A tryptophan sits on one of the target's helices, with a tyrosine and an asparagine from the starting binder resting against it. The target is a protein from the Terrabacteria group that contains an Activator of Hsp90 ATPase homologue 1/2-like C-terminal domain, and the binder is a 63-residue minibinder.

Target: MTEPLRLTLDVACPADHAFAVWTSGIGTWWPADHTVTGEDGLDVVLEPRVGGRIFERTSAGIEHVWGEITRWDPPSRLDYLWFLRADRTDATDVSIAFVPVGEGRTRVEITHSGWERLGTRGGAWRDRNHQGWSTLLPHYEAAVG

Starting binder: SEEEAAEKAIKEMKKYFRKNAKISLEELKEKVGKEAVEKALEYMDKNPKKFFYPQFYNLLKNQ

Folding the sequences together gives this model.
């Protein structure tokens, strides 16, 4: 069994703002080099419900789906499947908790798991995703502001 | 440099996904150039920090 990734960051804002920036605000901070197409002005959309999609939409109307929401508990909790190939076949699980820690601050706790479903590739994909998180999260932190 | 050429080929391949939900690796090789695509595949594999899991990177690993 491959161990989950566990990442934590503290942000200087209430949990409802931290949640909103991750969800309704996703298109304001998601970097172009973390997308399938890299298109400037790309729509990045998170549908706010269980069964909702997370996806990019190009100016030509082409959609590339990244994942599907499995838990929607604003402002405290968001869980989703994260697809490696645009469907559930080899998806991993992301869980994000937004925990108030006093003085208007929030701890964002991320668990990324399910690497065992990828078989012998699981460890390599976990390590790549760890590096991906390290380059993604600074954009989120800047957006929280 | 080889890195610049690989990144150019990657960017060029990504453009095809802007108008196509799916495109085969063989078609990408035809459109972009076989050698350019093959070098881009090697570059992505060696640089996981840049290419951790977009859908198009998965195309490389499963072709």
């Amino acid at each position: 069994m491959t161990e989950p990734l566990r990442l934590t960051l503290d942000v200087a804002c209430p949990a409802d703002h931290a949640f909103a920036v991750w969800t309704s605000g996703i298109g304001t901070w998601w970097p172009a080099d973390h997308t399938v197409t890299g298109e400037d002005g790309l729509d990045v959309v998170l549908e706010p419900r269980v069964g909702g999609r997370i996806f990019e939409r190009t100016s030509a109307g082409i959609e590339h789906v990244w994942g599907e929401i499995t838990r929607w508990d604003p402002p405290s909790r968001l869980d989703y499947l994260w697809f490696l190939r645009a469907d559930r076949t080899d998806a991993t699980d992301v869980s994000i908790a937004f925990v108030p820690v006093g003085e208007g601050r929030t701890r964002v706790e991320i668990t990324h798991s399910g690497w065992e479903r990828l078989g012998t590739r699981g460890g390599a994909w976990r390590d790549r995703n760890h590096q991906g998180w390290s380059t993604l999260l600074p954009h989120y932190e800047a957006a929280v502001g | 440099s080889e890195e610049e050429a690989a990144e150019k080929a990657i960017k060029e391949m990504k453009k095809y996904f802007r108008k196509n939900a799916k495109i085969s690796l063989e078609e990408l090789k035809e459109k972009v150039g076989k050698e350019a695509v093959e070098k881009a595949l090697e570059y992505m594999d060696k640089n996981p920090k840049k290419f951790f899991y977009p859908q198009f990177y998965n195309l490389l690993k499963n072709q």

That tryptophan is the target's W125, and the binder also reaches a target loop around V36 and a strand carrying H64. Each variant adds substitutions to the best design so far and is compared with it. Nothing here is measured in a lab: both the structures and the effects on binding are computed.

## K14Y+R18G

Q: In the binder's first helix, K14 hydrogen-bonds to the backbone of target T35, and R18 to that of T37. Does K14Y+R18G do anything to binding?

A: Yes, it is predicted to weaken it greatly, and the variant cannot be placed reliably. Removing both long, positive side chains probably releases the target loop, though their separate effects are unknown.

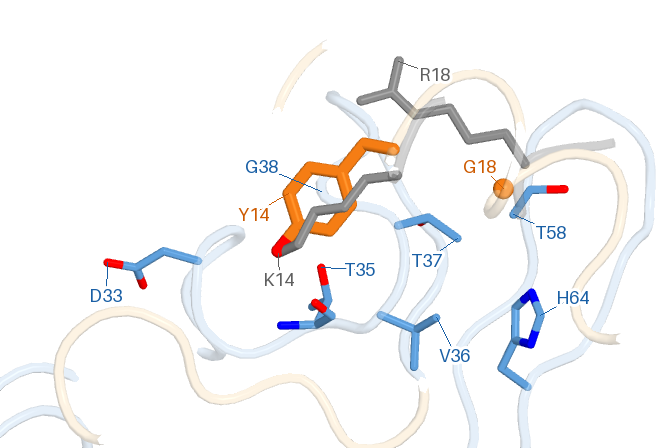
K14Y+R18G laid onto the earlier pose near target T35, V36 and T37, with old side chains gray, new ones orange and target residues blue. The close-ups each come from a single predicted structure, whose polar contacts are dashed; the text counts only contacts that most of the models share.

## K19A+Y57H

Q: Binder K19 grazes target A60 and I62, while Y57, in the fourth helix, lies against target W125 and hydrogen-bonds to R128. What's the likely effect of K19A+Y57H?

A: Likely a large loss in binding, with no dependable pose. The shorter histidine may fail to span W125 and R128, but K19A could contribute too.

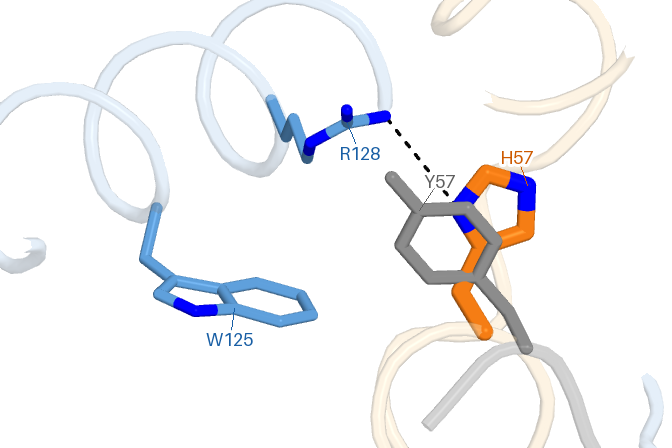
Y57H beside target W125 and R128.

## F17I+Q55M

Q: Binder F17, in the first helix, rests on target V36 and H64, and Q55, in the fourth, brushes V36 and L84. Is F17I+Q55M a keep, a cut or indifferent?

A: Cut; predicted binding worsens. M55 reaches target V36, but I17 holds only H64, and binder K14 loses T35 and V36. Isoleucine's branch near the backbone may fit poorly here, though neither substitution is isolated.

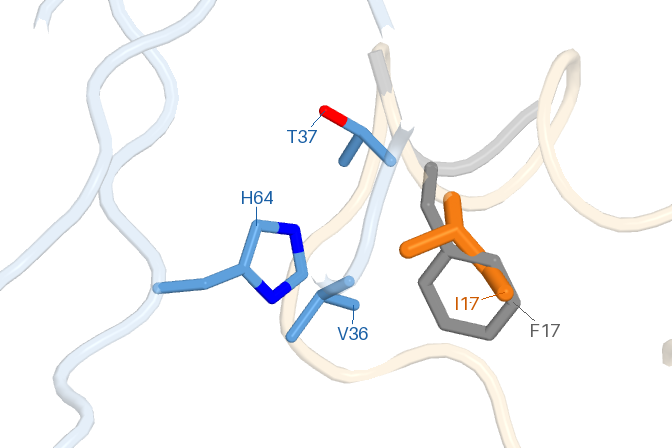
F17I near target V36, T37 and H64.

## P48L

Q: P48, in a binder loop, lightly touches target R128 and Q131. What's the binding verdict on P48L?

A: Unfavorable: weaker predicted binding. Leucine settles against target R128, so added contact is not enough. Proline's rigid ring may help shape this loop.

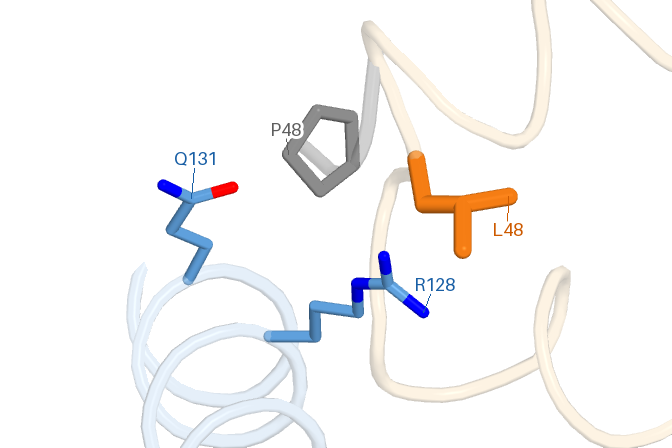
P48L beside target R128 and Q131.

## E7K+K31L

Q: Binder E7 and K31, in the first and second helices, make no lasting contact with the target. Does E7K+K31L affect binding at all?

A: Yes, the prediction is weaker. The new residues also stay clear of the target. Binder P48 gains target Q131, while K14 slips off V36 and Y57 rests less on R128. The contacts don't explain how these remote changes act.

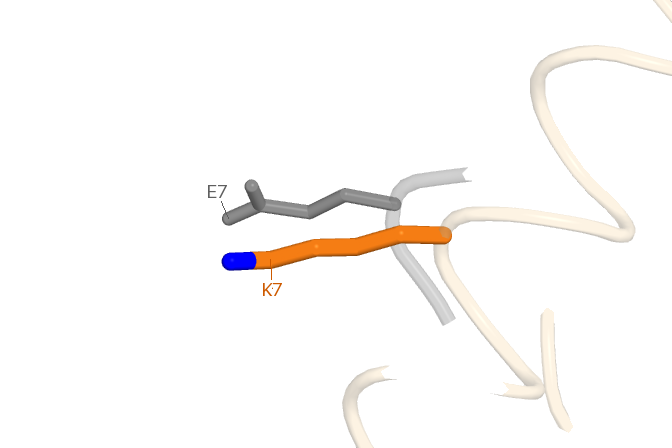
E7K, with no target residue close enough to draw.

## F17Y+A21H

Q: Binder F17 sits on target V36 and H64, and A21, in the following loop, skims I62 and H64. What should we expect from F17Y+A21H?

A: Likely a large loss in binding, and no trustworthy pose emerges. Both substitutions add bulk and polarity near the target strand, so crowding is plausible, from either or both.

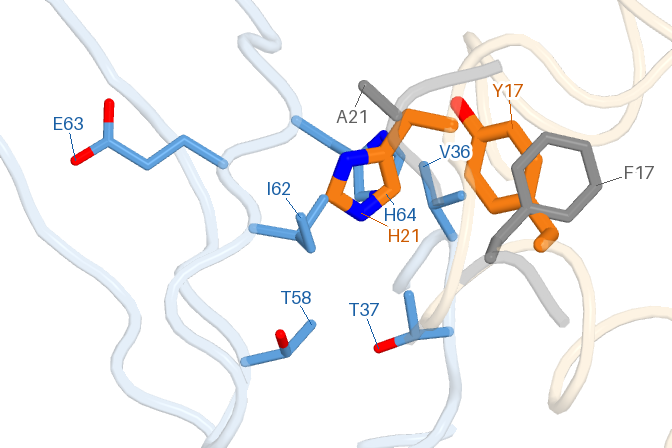
F17Y+A21H laid onto the earlier pose near target V36, I62 and H64.

## F52H+Q55L

Q: Binder loop residue F52 contacts target H34 and G132, and Q55 only brushes V36 and L84. What's the call on F52H+Q55L?

A: Indifferent; predicted binding is about flat. H52 hydrogen-bonds to target D33 and touches H34 and T135, while L55 reaches T35, W66 and W82. Binder K14 loses T35 and V36, which may cancel those gains.

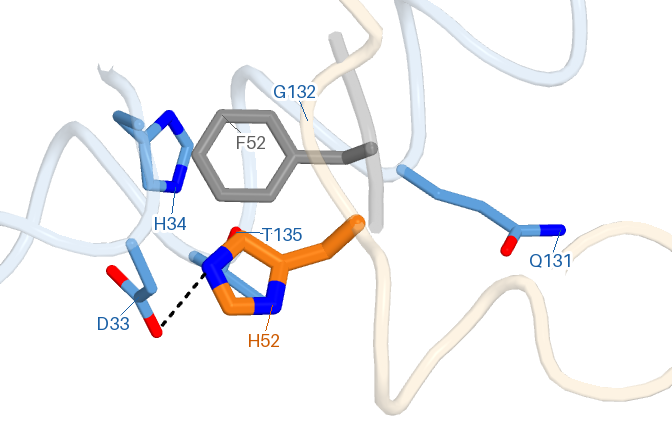
F52H near target D33, H34 and T135, with the old binder laid onto the new pose.

## K14R

Q: Binder K14 hydrogen-bonds to the backbone of target T35 and leans on V36 and T37. What's the verdict on K14R?

A: Favorable: stronger predicted binding, and this becomes the best design so far. R14 hydrogen-bonds to the backbone of target A32, T35 and V36, and binder Y53 gains contact with D33. Arginine's broad tip can donate hydrogen bonds in several directions, which probably suits a loop with exposed carbonyls.

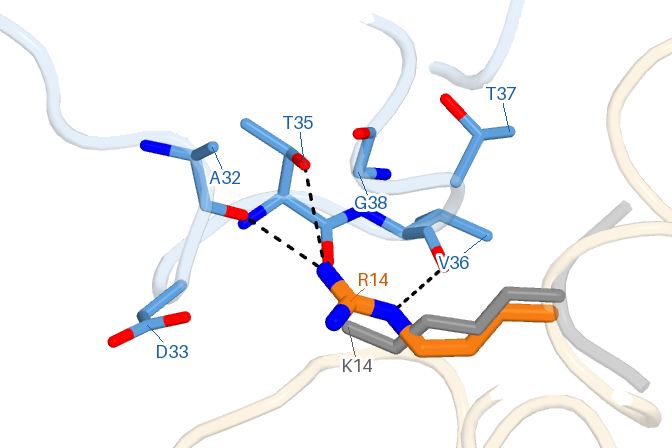
K14R against the target loop from A32 to G38.

## P54N

Q: P54, in the binder loop before the fourth helix, just grazes target H34. Does P54N do anything to binding?

A: Not really, it's predicted to be neutral, and it is not kept. N54 finds no lasting partner. Binder K49 gains a backbone hydrogen bond to target T135, but R14 loses A32 and Y53 loses D33, apparently an even trade.

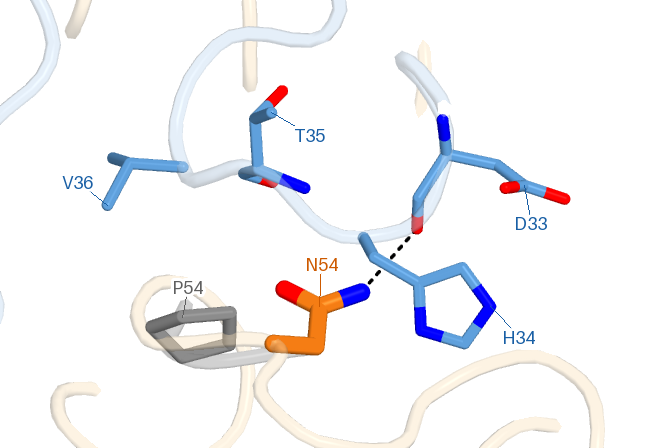
P54N near target D33, H34, T35 and V36.

## P54N+Q55P

Q: Binder P54 and Q55 make only glancing contact with target H34 and V36, respectively. What's the likely effect of P54N+Q55P, which moves the proline along by one?

A: Likely a loss in binding. P55 rests on target V36 and N54 only skims R128, while binder R14 again loses A32 and Y53 loses D33. P54N alone shares those losses, so they don't explain the drop.

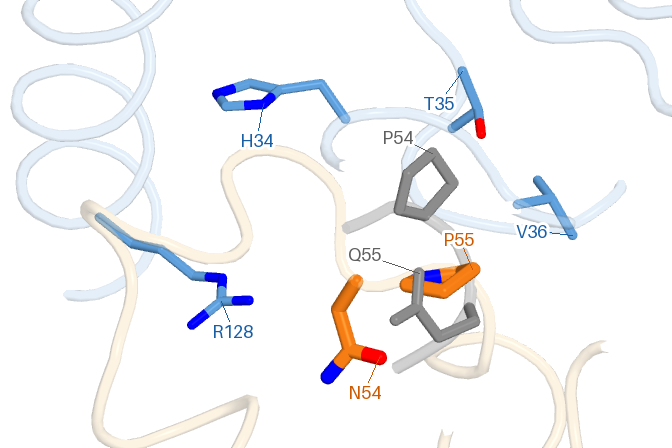
P54N+Q55P near target H34, V36 and R128.

## R14S+F52L+F56W

Q: Binder R14 bonds along the target loop, F52 touches target H34, and F56, in the fourth helix, currently has no steady partner. Keep, cut or indifferent on R14S+F52L+F56W?

A: Cut; predicted binding worsens sharply and the placement becomes uncertain. Serine is presumably too short to replace arginine's hydrogen bonds, although the other substitutions may share the blame.

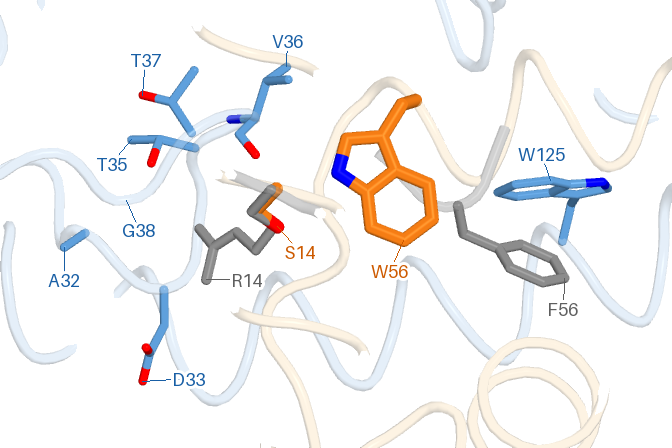
R14S and F56W laid onto the earlier pose, with target A32 to G38 and W125.

## Q55P

Q: Binder Q55 is only just in reach of target V36. What's the verdict on Q55P alone?

A: Indifferent: no real predicted change, so it is set aside. P55 meets target W66, and binder N20 and I23 pick up H64. Meanwhile, binder F17 no longer rests on H64 and R14 loses A32, so contacts seem merely redistributed.

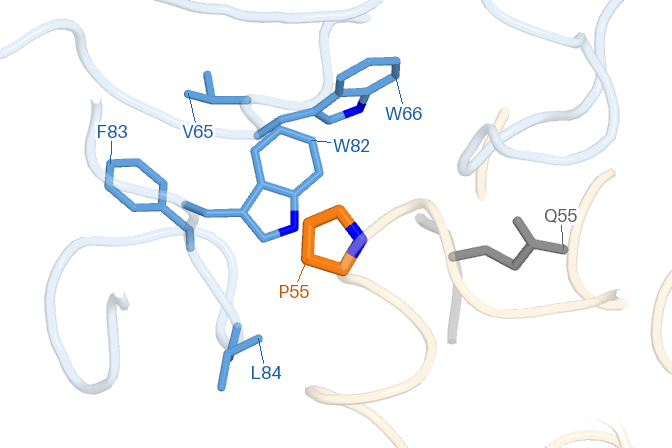
Q55P near target W66 and W82, with the old binder laid onto the new pose.

## R18E

Q: Binder R18 hydrogen-bonds to the backbone of target T37 and lies against T37 and E39. Does R18E change binding?

A: Yes, it is predicted to weaken it greatly, leaving no reliable pose. Glutamate cannot donate that hydrogen bond and brings negative charge near target E39. This fits the earlier loss with glycine here and suggests that the arginine matters.

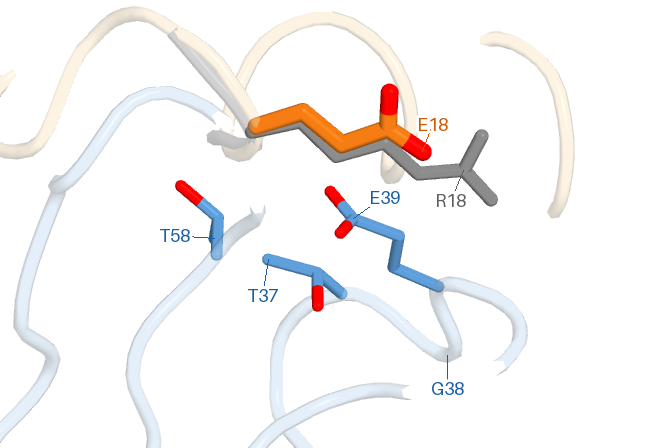
R18E near target T37, E39 and T58.

## R14K+F17Y

Q: Binder R14 bonds to target A32, T35 and V36, and F17 covers V36 and H64. What's the likely effect of R14K+F17Y?

A: Likely a loss in binding. K14 touches target T37 but loses the hydrogen bonds, whereas Y17 retains phenylalanine's contacts. Undoing K14R is the natural suspect, though the tyrosine is not cleared.

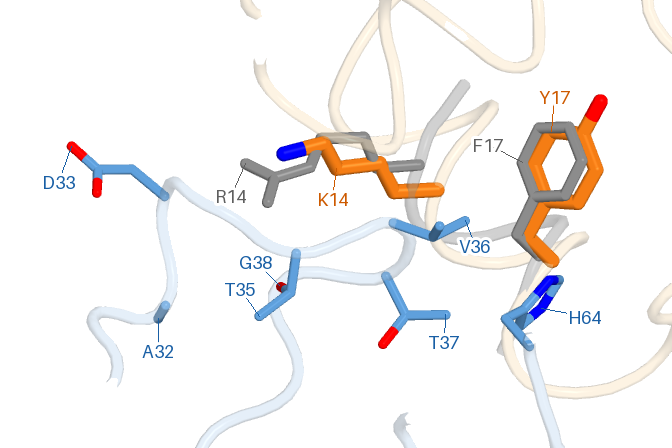
R14K+F17Y near target T35, V36, T37 and H64.

## P54N+Q55P+L59F

Q: Binder P54 and Q55 graze target H34 and V36, and L59, in the fourth helix, has no lasting target contact. What's the call on P54N+Q55P+L59F?

A: Keep; predicted binding improves, and all three carry forward. The pose shifts: F59 reaches target V36, R85 and A86, P55 sits against W66 and W82, and N54 hydrogen-bonds to the backbone of D33.

P54N+Q55P without L59F is predicted to hurt, so L59F makes the difference in this background. Its larger ring may seat the helix where the other two become useful. Whether it helps alone is untested.

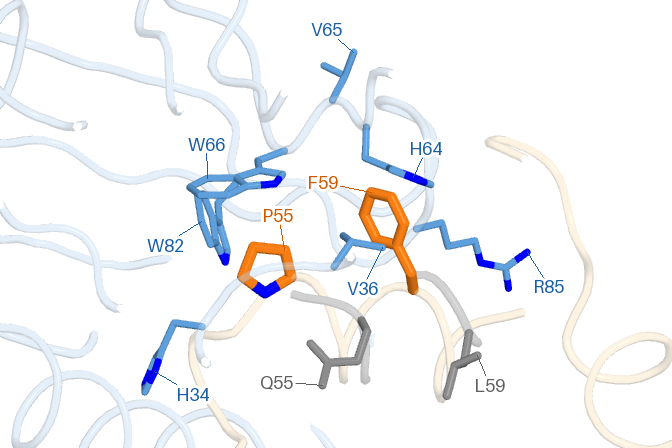
Q55P and L59F near target V36, W66, W82 and R85, with the old binder laid onto the new pose.

## F17D+P48Y

Q: Binder F17 contacts target V36 and H64, and P48 now rests on R128 and Q131. What's the binding verdict on F17D+P48Y?

A: Unfavorable: much weaker predicted binding, with no settled pose. Aspartate puts a charge beside nonpolar target V36, and tyrosine removes the loop's proline. Either could be responsible.

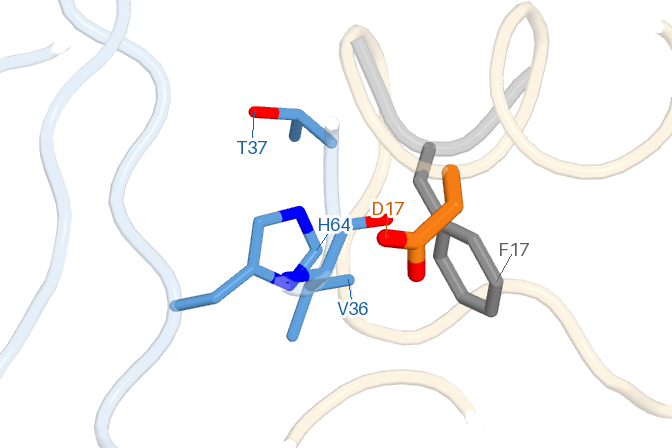
F17D laid onto the earlier pose near target V36, T37 and H64.

## P48L+F56Y+N62F

Q: Binder P48 touches target R128 and Q131, and F56 touches V36. N62, in the fourth helix, hydrogen-bonds to target L84 and R85. Does P48L+F56Y+N62F affect binding?

A: Yes, it is predicted to weaken it greatly. Y56 adds a hydrogen bond to target H64, but L48 retains only R128. F62 trades its hydrogen bonds for contact with target L118, R121 and W125, and binder K49 loses Q131 and T135. P48L is already unfavorable alone, and losing the asparagine's bonds may add to the cost.

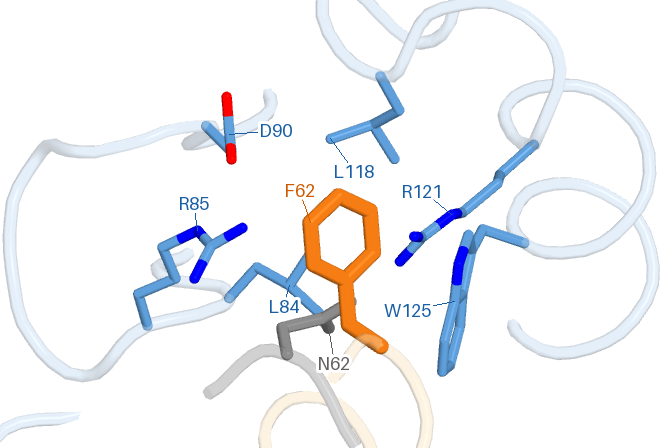
N62F near target L84, R85, L118, R121 and W125.

## F17L+N20M

Q: Binder F17 lies on target V36 and H64, while loop residue N20 skims H64. What's the likely effect of F17L+N20M?

A: Likely a gain in binding, and both are kept. L17 retains target V36 and the backbone hydrogen bond to H64, while M20 only brushes I62 and H64. Leucine may fit more comfortably, but the contacts don't explain the gain or show which substitution supplies it.

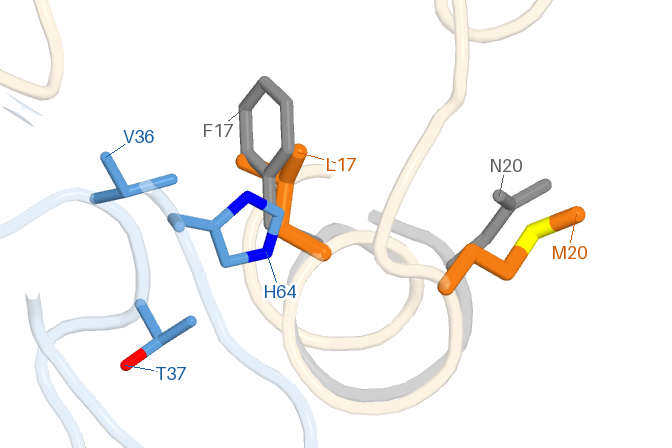
F17L+N20M near target V36, T37 and H64.

## The resulting design

The best design overall carries K14R+F17L+N20M+P54N+Q55P+L59F. It is predicted to bind far better than the start, and its interface is modelled with confidence.

Final binder: SEEEAAEKAIKEMRKYLRKMAKISLEELKEKVGKEAVEKALEYMDKNPKKFFYNPFYNFLKNQ

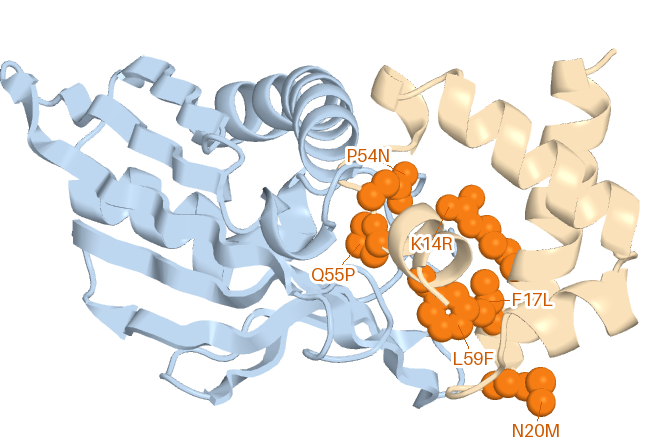
The final complex, with the target pale blue, the binder pale orange and side chains that differ from the start as orange spheres.

## What this target wants

Along the target loop from D33 to E39, the predictions favor long hydrogen-bond donors, with arginine at binder positions 14 and 18. Between them, position 17 appears to want a nonpolar side chain against target V36, with its backbone bonded to H64. Leucine does best there, paired with M20.

In the final model, binder Y53 nestles among target W30, W82, H112, W133 and L136 and hydrogen-bonds to Y80, though no variant tests it. Binder F52, Y57 and K61 gather around target W125, and D45 forms a salt bridge with R128. Small polar side chains serve the target's backbone, with binder N54 bonding to D33, N58 to F83 and N62 to L84. The predictions favor N54, P55 and F59 as a set, with the proline against target W66 and W82, although F59 is not among the final model's main contacts.

They disfavor a negative charge at binder position 18 and leucine in place of P48. With less certainty, since these changes come in combinations, they also disfavor tiny side chains at 14 or 18, aspartate, tyrosine or isoleucine at 17, histidine at 57 and phenylalanine at 62. Extra contacts alone are a poor guide, especially when they cost the binder its hydrogen bonds to the target's backbone.